# Substitutions in a nanobody against a Lactobacillus dehydratase

The surface that the binder covers on Lactobacillus 3-hydroxyacyl-[acyl-carrier-protein] dehydratase, an enzyme of fatty acid synthesis, combines helical segments, a strand and several loops.

Target sequence: MPINAAEIQSKLDCQPSLMLLDQVVVLDKDKQIIAQKSVSANEIYFQGHFPNNPVMPGVLLIESMVEAAKLMWDEPDLVLTQVKRGRFREMVKPGMQLTIKVIAKEKYSCQAEVLIAEKKACTADLSFRTE

Starting nanobody: QVQLQESGGGLVQAGGSLRLSCAASGSIDNNFAFDWDRQAPGKQRELVATIFPNGFTTYADSVKGRFTISRDNAKNTVYLQMNSLKPEDTAVYYCNAIEVKNGIVTNSYWGQGTQVTVSS

Modelled complex:
């Protein structure tokens, strides 16, 4: 069931100018989620850097996984407690389309990945607690 | 506004160590995450390490076990300890600070870079 940016914003109670997910294309509550993000040259995190090779910060790749996990469990107040096996494999640049996939493994534990087309750009195992 | 200044780069022999510093001017606190990136001549920029606001860290496979990212909020400084350096670690290293408030990214800042050269 697709979830658009307005619904994501409402569920996560976040400001639209800094959202890291544009849409949810698959949601199987408590089990898995697939979301998408189009990376624009106008994103705030590309400002303040002058080299002609802008790159999306790795921490934001992890944060996109966190936002997806919050939607998957319908728990907007989850607190990230652990990042394991975090790997950054491909550079994310303006103009790319990201696919964010999260698969639950245990209560508030998941495997997550960010893909560019079919290549894994970032992978991590995440754990959370409720607050 | 936060301004970032990297330092600690230089020339070192293979097998050696360097400690990079990323000093921030302006207020940083537990609301900031930091990345270290690097770019070698003619190569694409590579993400090296991340430290999250809650202190958790991640590393690129190429540096895991050799590099350690850390932060000292009292000194407004982030470090990259680089051990067992190899010639392929030669690059300009960049610090990036990401301000996150209430789970929302509010700002991103980049430093100017510091050169690390590892001789064989």
């Amino acid at each position: 069931m697709p979830i658009n940016a307005a619904e994501i914003q409402s569920k996560l109670d976040c400001q639209p100018s800094l959202m890291l997910l544009d849409q949810v294309v698959v949601l199987d509550k408590d089990k898995q989620i697939i979301a998408q993000k189009s990376v624009s040259a106008n994103e705030i995190y590309f400002q303040g850097h002058f080299p002609n090779n802008p790159v999306m910060p790795g921490v934001l790749l992890i944060e996109s996984m966190v936002e997806a996990a919050k939607l998957m469990w319908d728990e907007p107040d989850l607190v990230l407690t652990q990042v394991k096996r975090g790997r950054f494999r491909e550079m994310v640049k303006p103009g790319m389309q990201l696919t964010i996939k999260v698969i639950a493994k245990e209560k508030y534990s998941c495997q997550a990945e960010v893909l560019i087309a079919e290549k894994k750009a970032c992978t991590a195992d995440l754990s959370f607690r409720t607050e | 506004q936060v301004q970032l200044q990297e330092s600690g780069g230089g020339l070192v022999q293979a097998g050696g160590s360097l400690r990079l510093s990323c000093a921030a001017s302006g207020s940083i606190d537990n609301n900031f995450a930091f990345d270290w990136d690097r770019q070698a001549p003619g190569k694409q920029r590579e993400l090296v390490a991340t430290i999250f606001p809650n202190g958790f860290t991640t590393y690129a496979d190429s540096v895991k076990g050799r590099f350690t990212i850390s932060r000292d909020n009292a000194k407004n400084t982030v470090y990259l300890q680089m051990n067992s350096l190899k010639p392929e670690d030669t690059a300009v290293y960049y610090c990036n600070a990401i301000e996150v408030k209430n789970g929302i990214v509010t700002n991103s800042y980049w430093g100017q870079g510091t050169q690390v050269t590892v001789s064989s």

Residues are numbered sequentially along each chain, not by an antibody scheme. All structures and binding outcomes here come from computation, and none is measured. Each mutant is built on and compared with the incumbent, the best design so far. The first incumbent is the starting nanobody, which has no reliably predicted binding pose.

## T50S/Y59K

In silico, T50S/Y59K should not appreciably alter affinity for the target. These CDR2 substitutions remove a methyl group and exchange an aromatic ring for a positive charge. The pose remains uncertain, so no contacts can be compared, and the starting design stays.

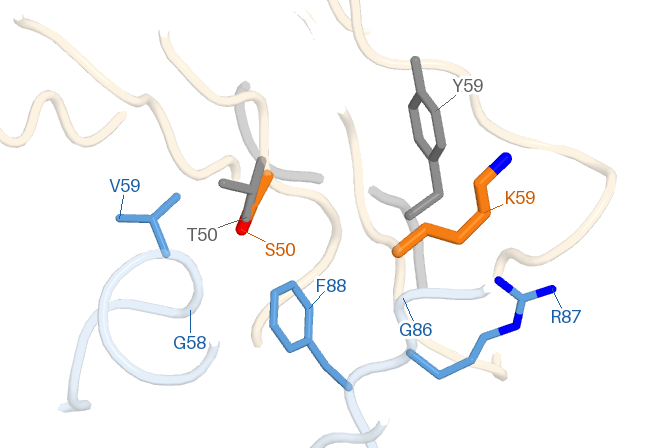
T50S/Y59K near target G58, V59 and G86 to F88, with old side chains gray, new ones orange and target residues blue. These views use one predicted model apiece and draw its polar contacts as dashes; some don't hold up in repeat predictions, and the text doesn't count them.

## T58A

The predicted outcome for T58A is a tighter binder than the incumbent. A credible pose emerges, with A58 of CDR2 resting against target G86 and F88. A small nonpolar side chain may let this segment approach the target more closely than threonine does. T58A is carried forward.

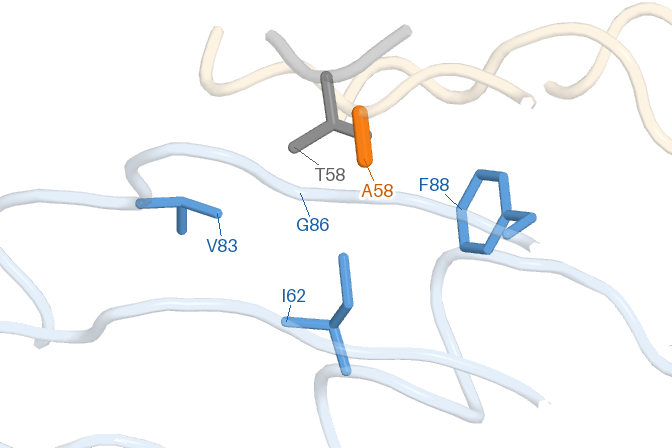
T58A with target I62, V83, G86 and F88.

## D35T/F52Y/T57Q

With D35T/F52Y/T57Q installed, the binder is expected to be far inferior. In the incumbent, CDR1 residue D35 lies against target P57 and hydrogen-bonds to the G58 backbone. Binder F52 contacts target V59 and I62, while binder T57 grazes target V83. The mutant has no dependable pose. Losing the carboxylate or placing a hydroxyl among nonpolar residues could be responsible, but neither is isolated.

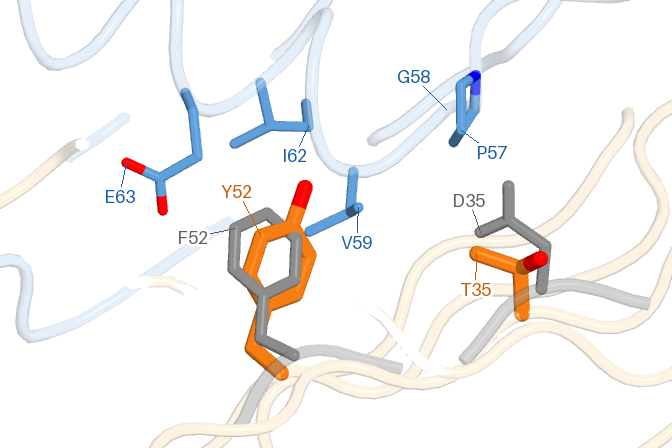
F52Y and D35T with target P57, G58, V59, I62 and E63.

## Y59F/G103A/I104G

Versus the incumbent, Y59F/G103A/I104G is predicted to be the stronger binder. Binder residue 59 keeps its backbone hydrogen bonding to target G86 and F88. In CDR3, residue 103 goes from brushing target E67 to packing against C14, while residue 104 leaves target Q15 and lightly touches L18 and E67. Moving the flexible glycine along may help the loop settle. All three substitutions are retained, with individual contributions unresolved.

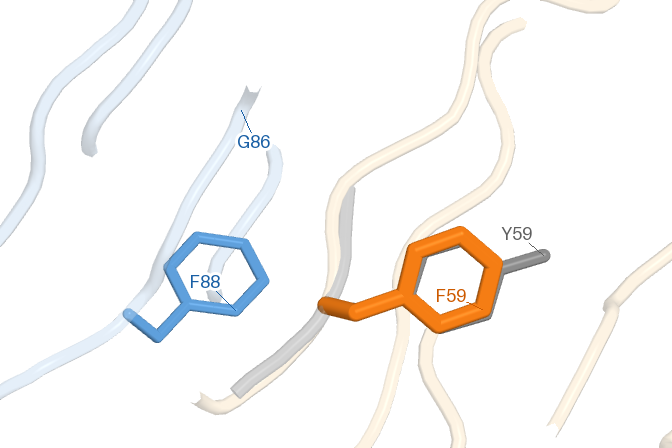
Y59F with target G86 and F88.

## D35G

D35G likely makes a poorer binder in the model. Glycine gives up both the contact with target P57 and the hydrogen bond to G58. Binder D61 also loses its backbone bond to target F88. New contacts, binder D61 with target R87 and binder T106 with target L18, apparently fail to compensate, suggesting that the aspartate helps hold the pose.

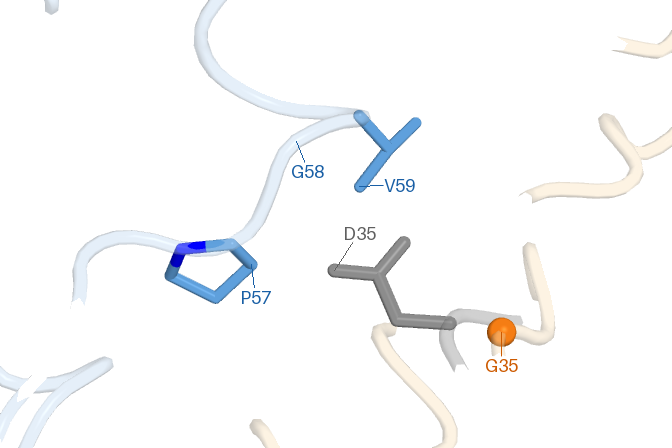
D35G with target P57, G58 and V59.

## F59Y

In silico, the reversion F59Y should leave affinity about the same. Either residue bonds to target G86 and F88 through its backbone, which plausibly makes the hydroxyl unimportant. The earlier triple mutant's gain therefore probably comes from its CDR3 pair. The incumbent keeps F59.

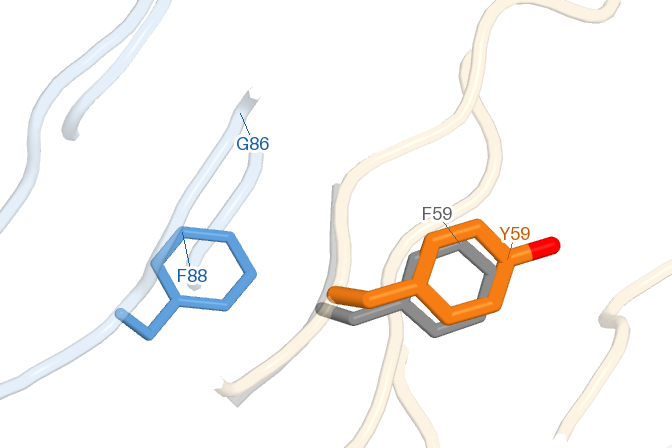
F59Y with target G86 and F88.

## A33S/D35S/N54L

The computed outcome for A33S/D35S/N54L is looser binding. Binder residue 33 still contacts target V59, and residue 54 still only skims target L80. S35, however, makes no stable contact where aspartate engages target P57 and G58. That loss is the likeliest cause, given D35G, although the other substitutions may contribute.

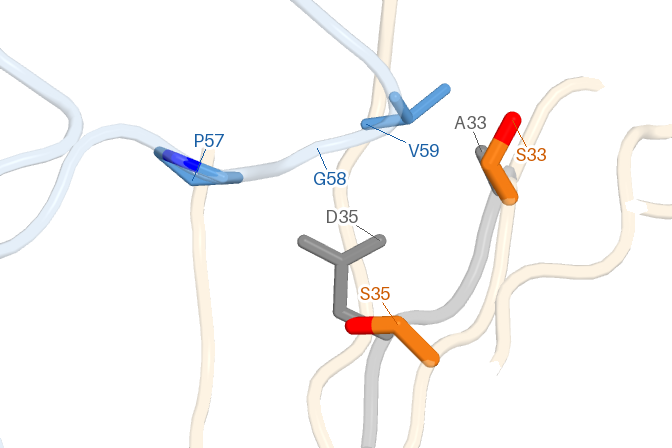
D35S and A33S with target P57, G58 and V59.

## T50Q

With T50Q installed, the binder is predicted to be much weaker. Binder T50 sits against target V59 and F88, and glutamine leaves no trustworthy pose. A longer polar side chain probably cannot fit this close, largely nonpolar space.

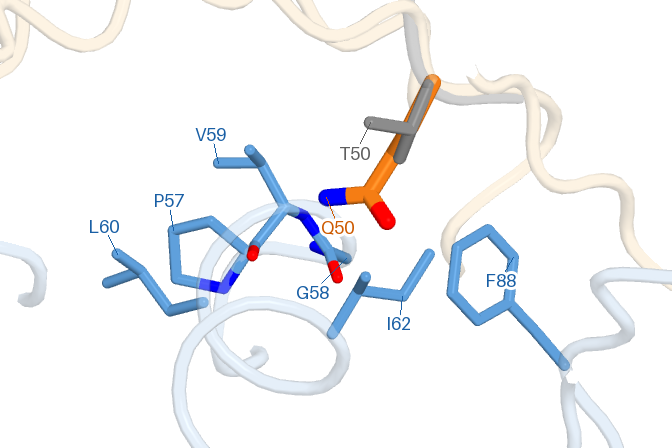
T50Q, with the mutant laid onto the earlier design's pose, near target P57 to L60, I62 and F88.

## F52L

Versus the incumbent, F52L is probably the stronger binder in the model. Phenylalanine contacts target V59, I62 and L80, whereas leucine keeps only V59. The contacts do not explain the gain, though a smaller hydrophobic side chain may relieve crowding. F52L joins the incumbent.

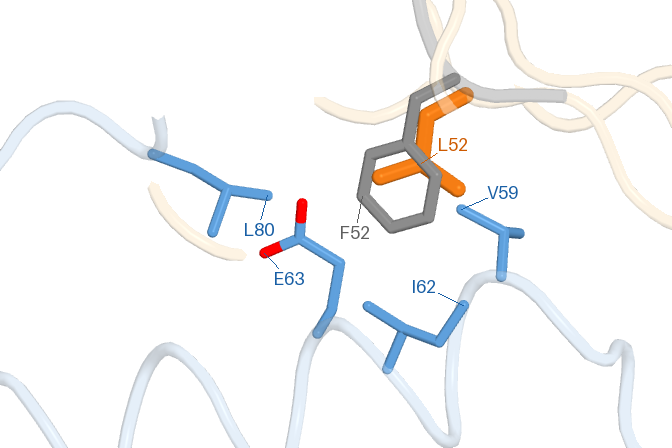
F52L with target V59, I62, E63 and L80.

## S108N

S108N gives a binder predicted to be on par with the incumbent. In CDR3, serine lies against target Y45, while asparagine hydrogen-bonds to that residue's backbone. The exchange appears roughly even, and the incumbent is unchanged.

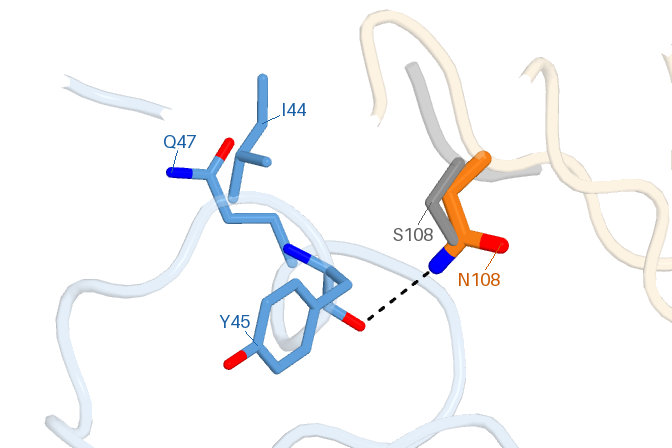
S108N with target I44, Y45 and Q47.

## A33F/A103G

In silico, A33F/A103G should lower affinity sharply. Binder F33 keeps the contact with target V59 and also reaches E63. Residue 103 trades light contacts with target C14, L18 and E67 for a backbone bond to Q15, but binder D61 loses its backbone bond to target F88. The bulky ring may displace the binder, or the extra glycine may loosen CDR3; this mutant cannot distinguish the two.

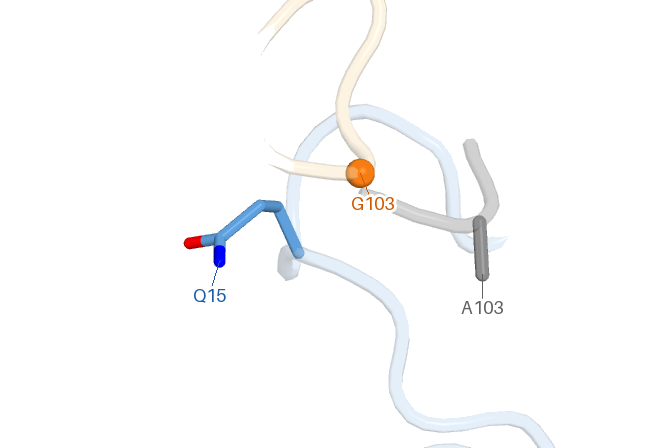
A103G and target Q15, with the old binder laid onto the new pose.

## S108D

The predicted outcome for S108D is a looser binder. Like serine, aspartate lies against target Y45, and binder N54 even gains a hydrogen bond to the target L80 backbone, so the contacts do not account for the decline. Because neutral asparagine is tolerated, the charge is suspect: it is costly to desolvate and cannot donate a hydrogen bond to a backbone carbonyl.

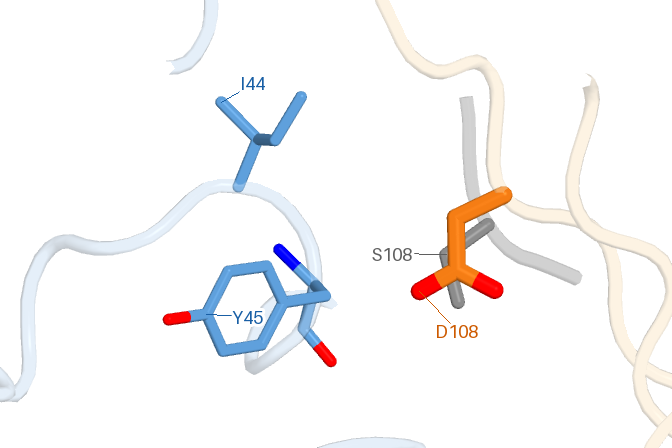
S108D with target I44 and Y45.

## N54D/N96Q/I98R

With N54D/N96Q/I98R installed, the binder is expected to be much poorer. In the incumbent, N54 and N96 only graze target L80 and P57, respectively, while I98 of CDR3 packs against target P57 and V59. The mutant cannot be placed with confidence. A long, charged arginine on that nonpolar patch is a plausible but unisolated cause.

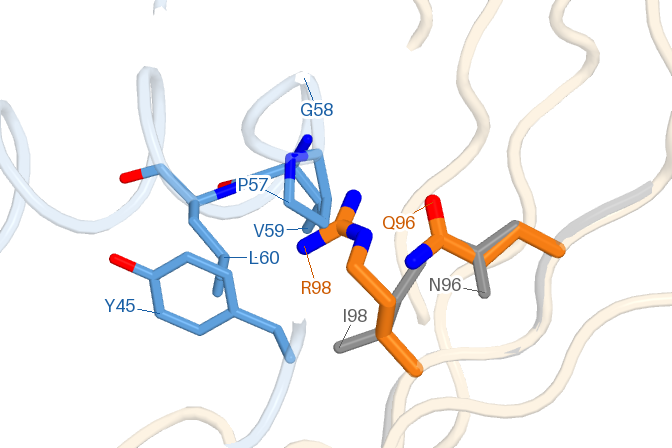
I98R and N96Q, with the mutant laid onto the earlier design's pose, near target Y45 and P57 to L60.

## F56L

Versus the incumbent, F56L is predicted to bind far more strongly. Both side chains lie along the target strand from L80 to V83, and with leucine, binder N54 gains a hydrogen bond to the target L80 backbone. That bond also appears with S108D, so it is unlikely to be the whole explanation. Leucine may fit the strand better than a rigid ring. F56L is carried forward.

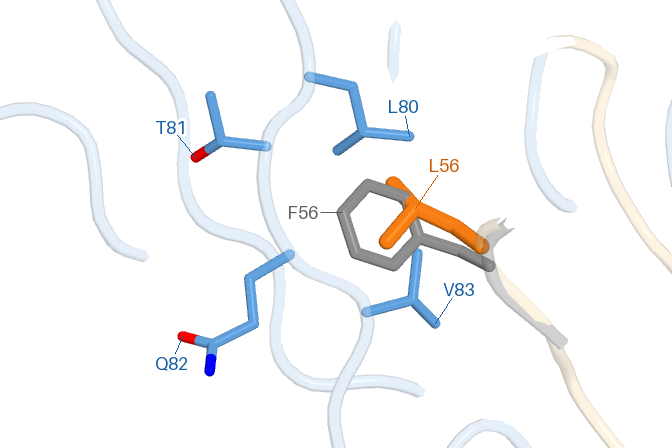
F56L with target L80, T81, Q82 and V83.

## K101R

K101R is likely on par with the incumbent in computed affinity. Neither side chain at this CDR3 position makes a lasting target contact, and the charge is conserved. K101 stays.

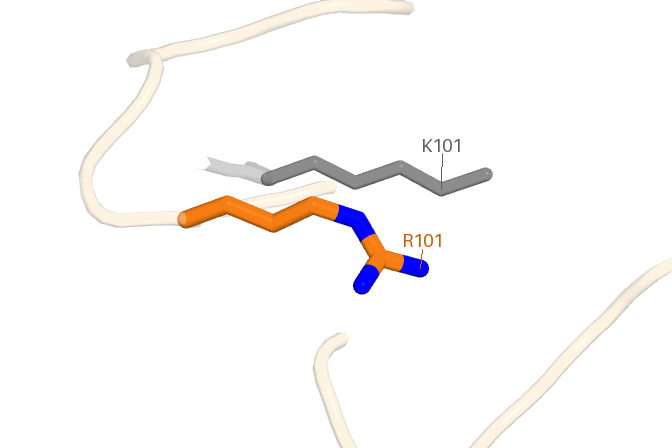
K101R, with no target residue close enough to be drawn.

## I98F/G104V/V105P

In silico, I98F/G104V/V105P should lower affinity. Binder residue 98 still contacts target P57 and V59, and residue 104 goes from skimming target Q15, S17 and L18 to packing against L18. Residue 105 keeps target L60 but loses I44. Binder D35 and S108 also lose packing against target P57 and Y45, respectively. A stiffer, bulkier CDR3 may seat less well, though no single substitution can be blamed.

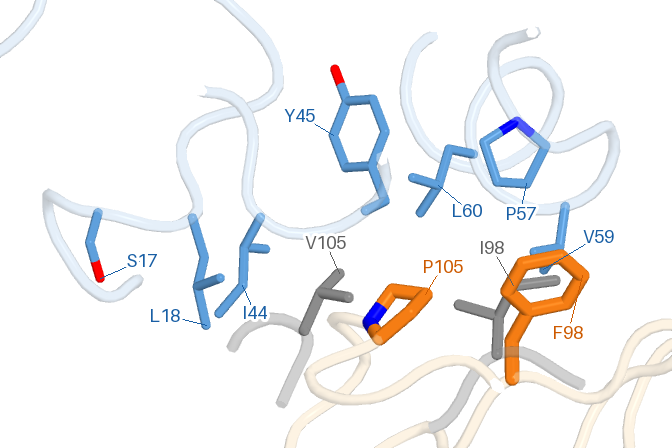
V105P and I98F with target S17, L18, I44, Y45, P57, V59 and L60.

## V100L/S108N

The predicted outcome for V100L/S108N is a tighter binder. Binder V100 brushes only target L18, whereas leucine also lightly reaches V59 and L60. N108 preserves packing against target Y45 and adds hydrogen bonds to the backbones of Y45 and Q47. S108N alone is neutral in an earlier background, so the gain may come from V100L or the combination. Both are retained.

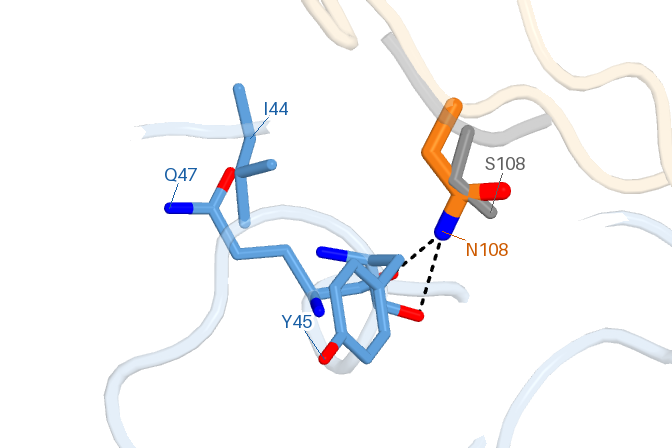
S108N with target I44, Y45 and Q47.

## The final design and the target's preferences

The best design overall carries F52L/F56L/T58A/Y59F/V100L/G103A/I104G/S108N. It has a confidently modelled interface and is predicted to bind far better than the starting nanobody.

Final sequence: QVQLQESGGGLVQAGGSLRLSCAASGSIDNNFAFDWDRQAPGKQRELVATILPNGLTAFADSVKGRFTISRDNAKNTVYLQMNSLKPEDTAVYYCNAIELKNAGVTNNYWGQGTQVTVSS

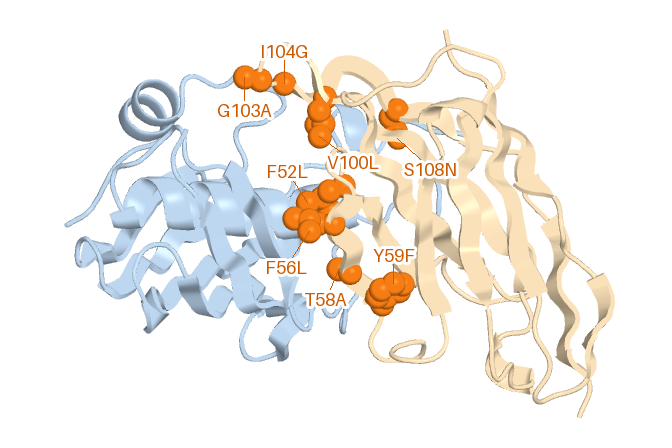
The final complex, with the target pale blue, the binder pale orange and side chains that differ from the start as orange spheres.

At the center, target P57, G58 and V59, the predictions favor compact side chains and polar partners for the backbone. Binder D35 bonds to target G58 and binder T50 to target V59, with A33 and I98 supplying nonpolar contacts.

In CDR2, the predictions favor leucine over phenylalanine at 52, against target V59 and I62, and at 56, along target L80 to V83. Alanine suits position 58 beside target G86 and F88, while position 59 bonds through its backbone and accepts either phenylalanine or tyrosine. The unchanged framework extends the interface: binder D61 forms salt bridges with target R87 and R89, L47 contacts target F88 and M91, and R45, Y94 and W110 cover target H49 and F50.

In CDR3, the favored arrangement has L100, the A103/G104 pair, V105 against target L18, I44 and L60, and a neutral polar residue at 108 beside target Y45. The predictions argue against giving up D35, putting glutamine at 50 or placing aspartate at 108. On the weaker evidence of combined substitutions, they also disfavor bulk at 33, charge at 98 and a stiffened CDR3 tip.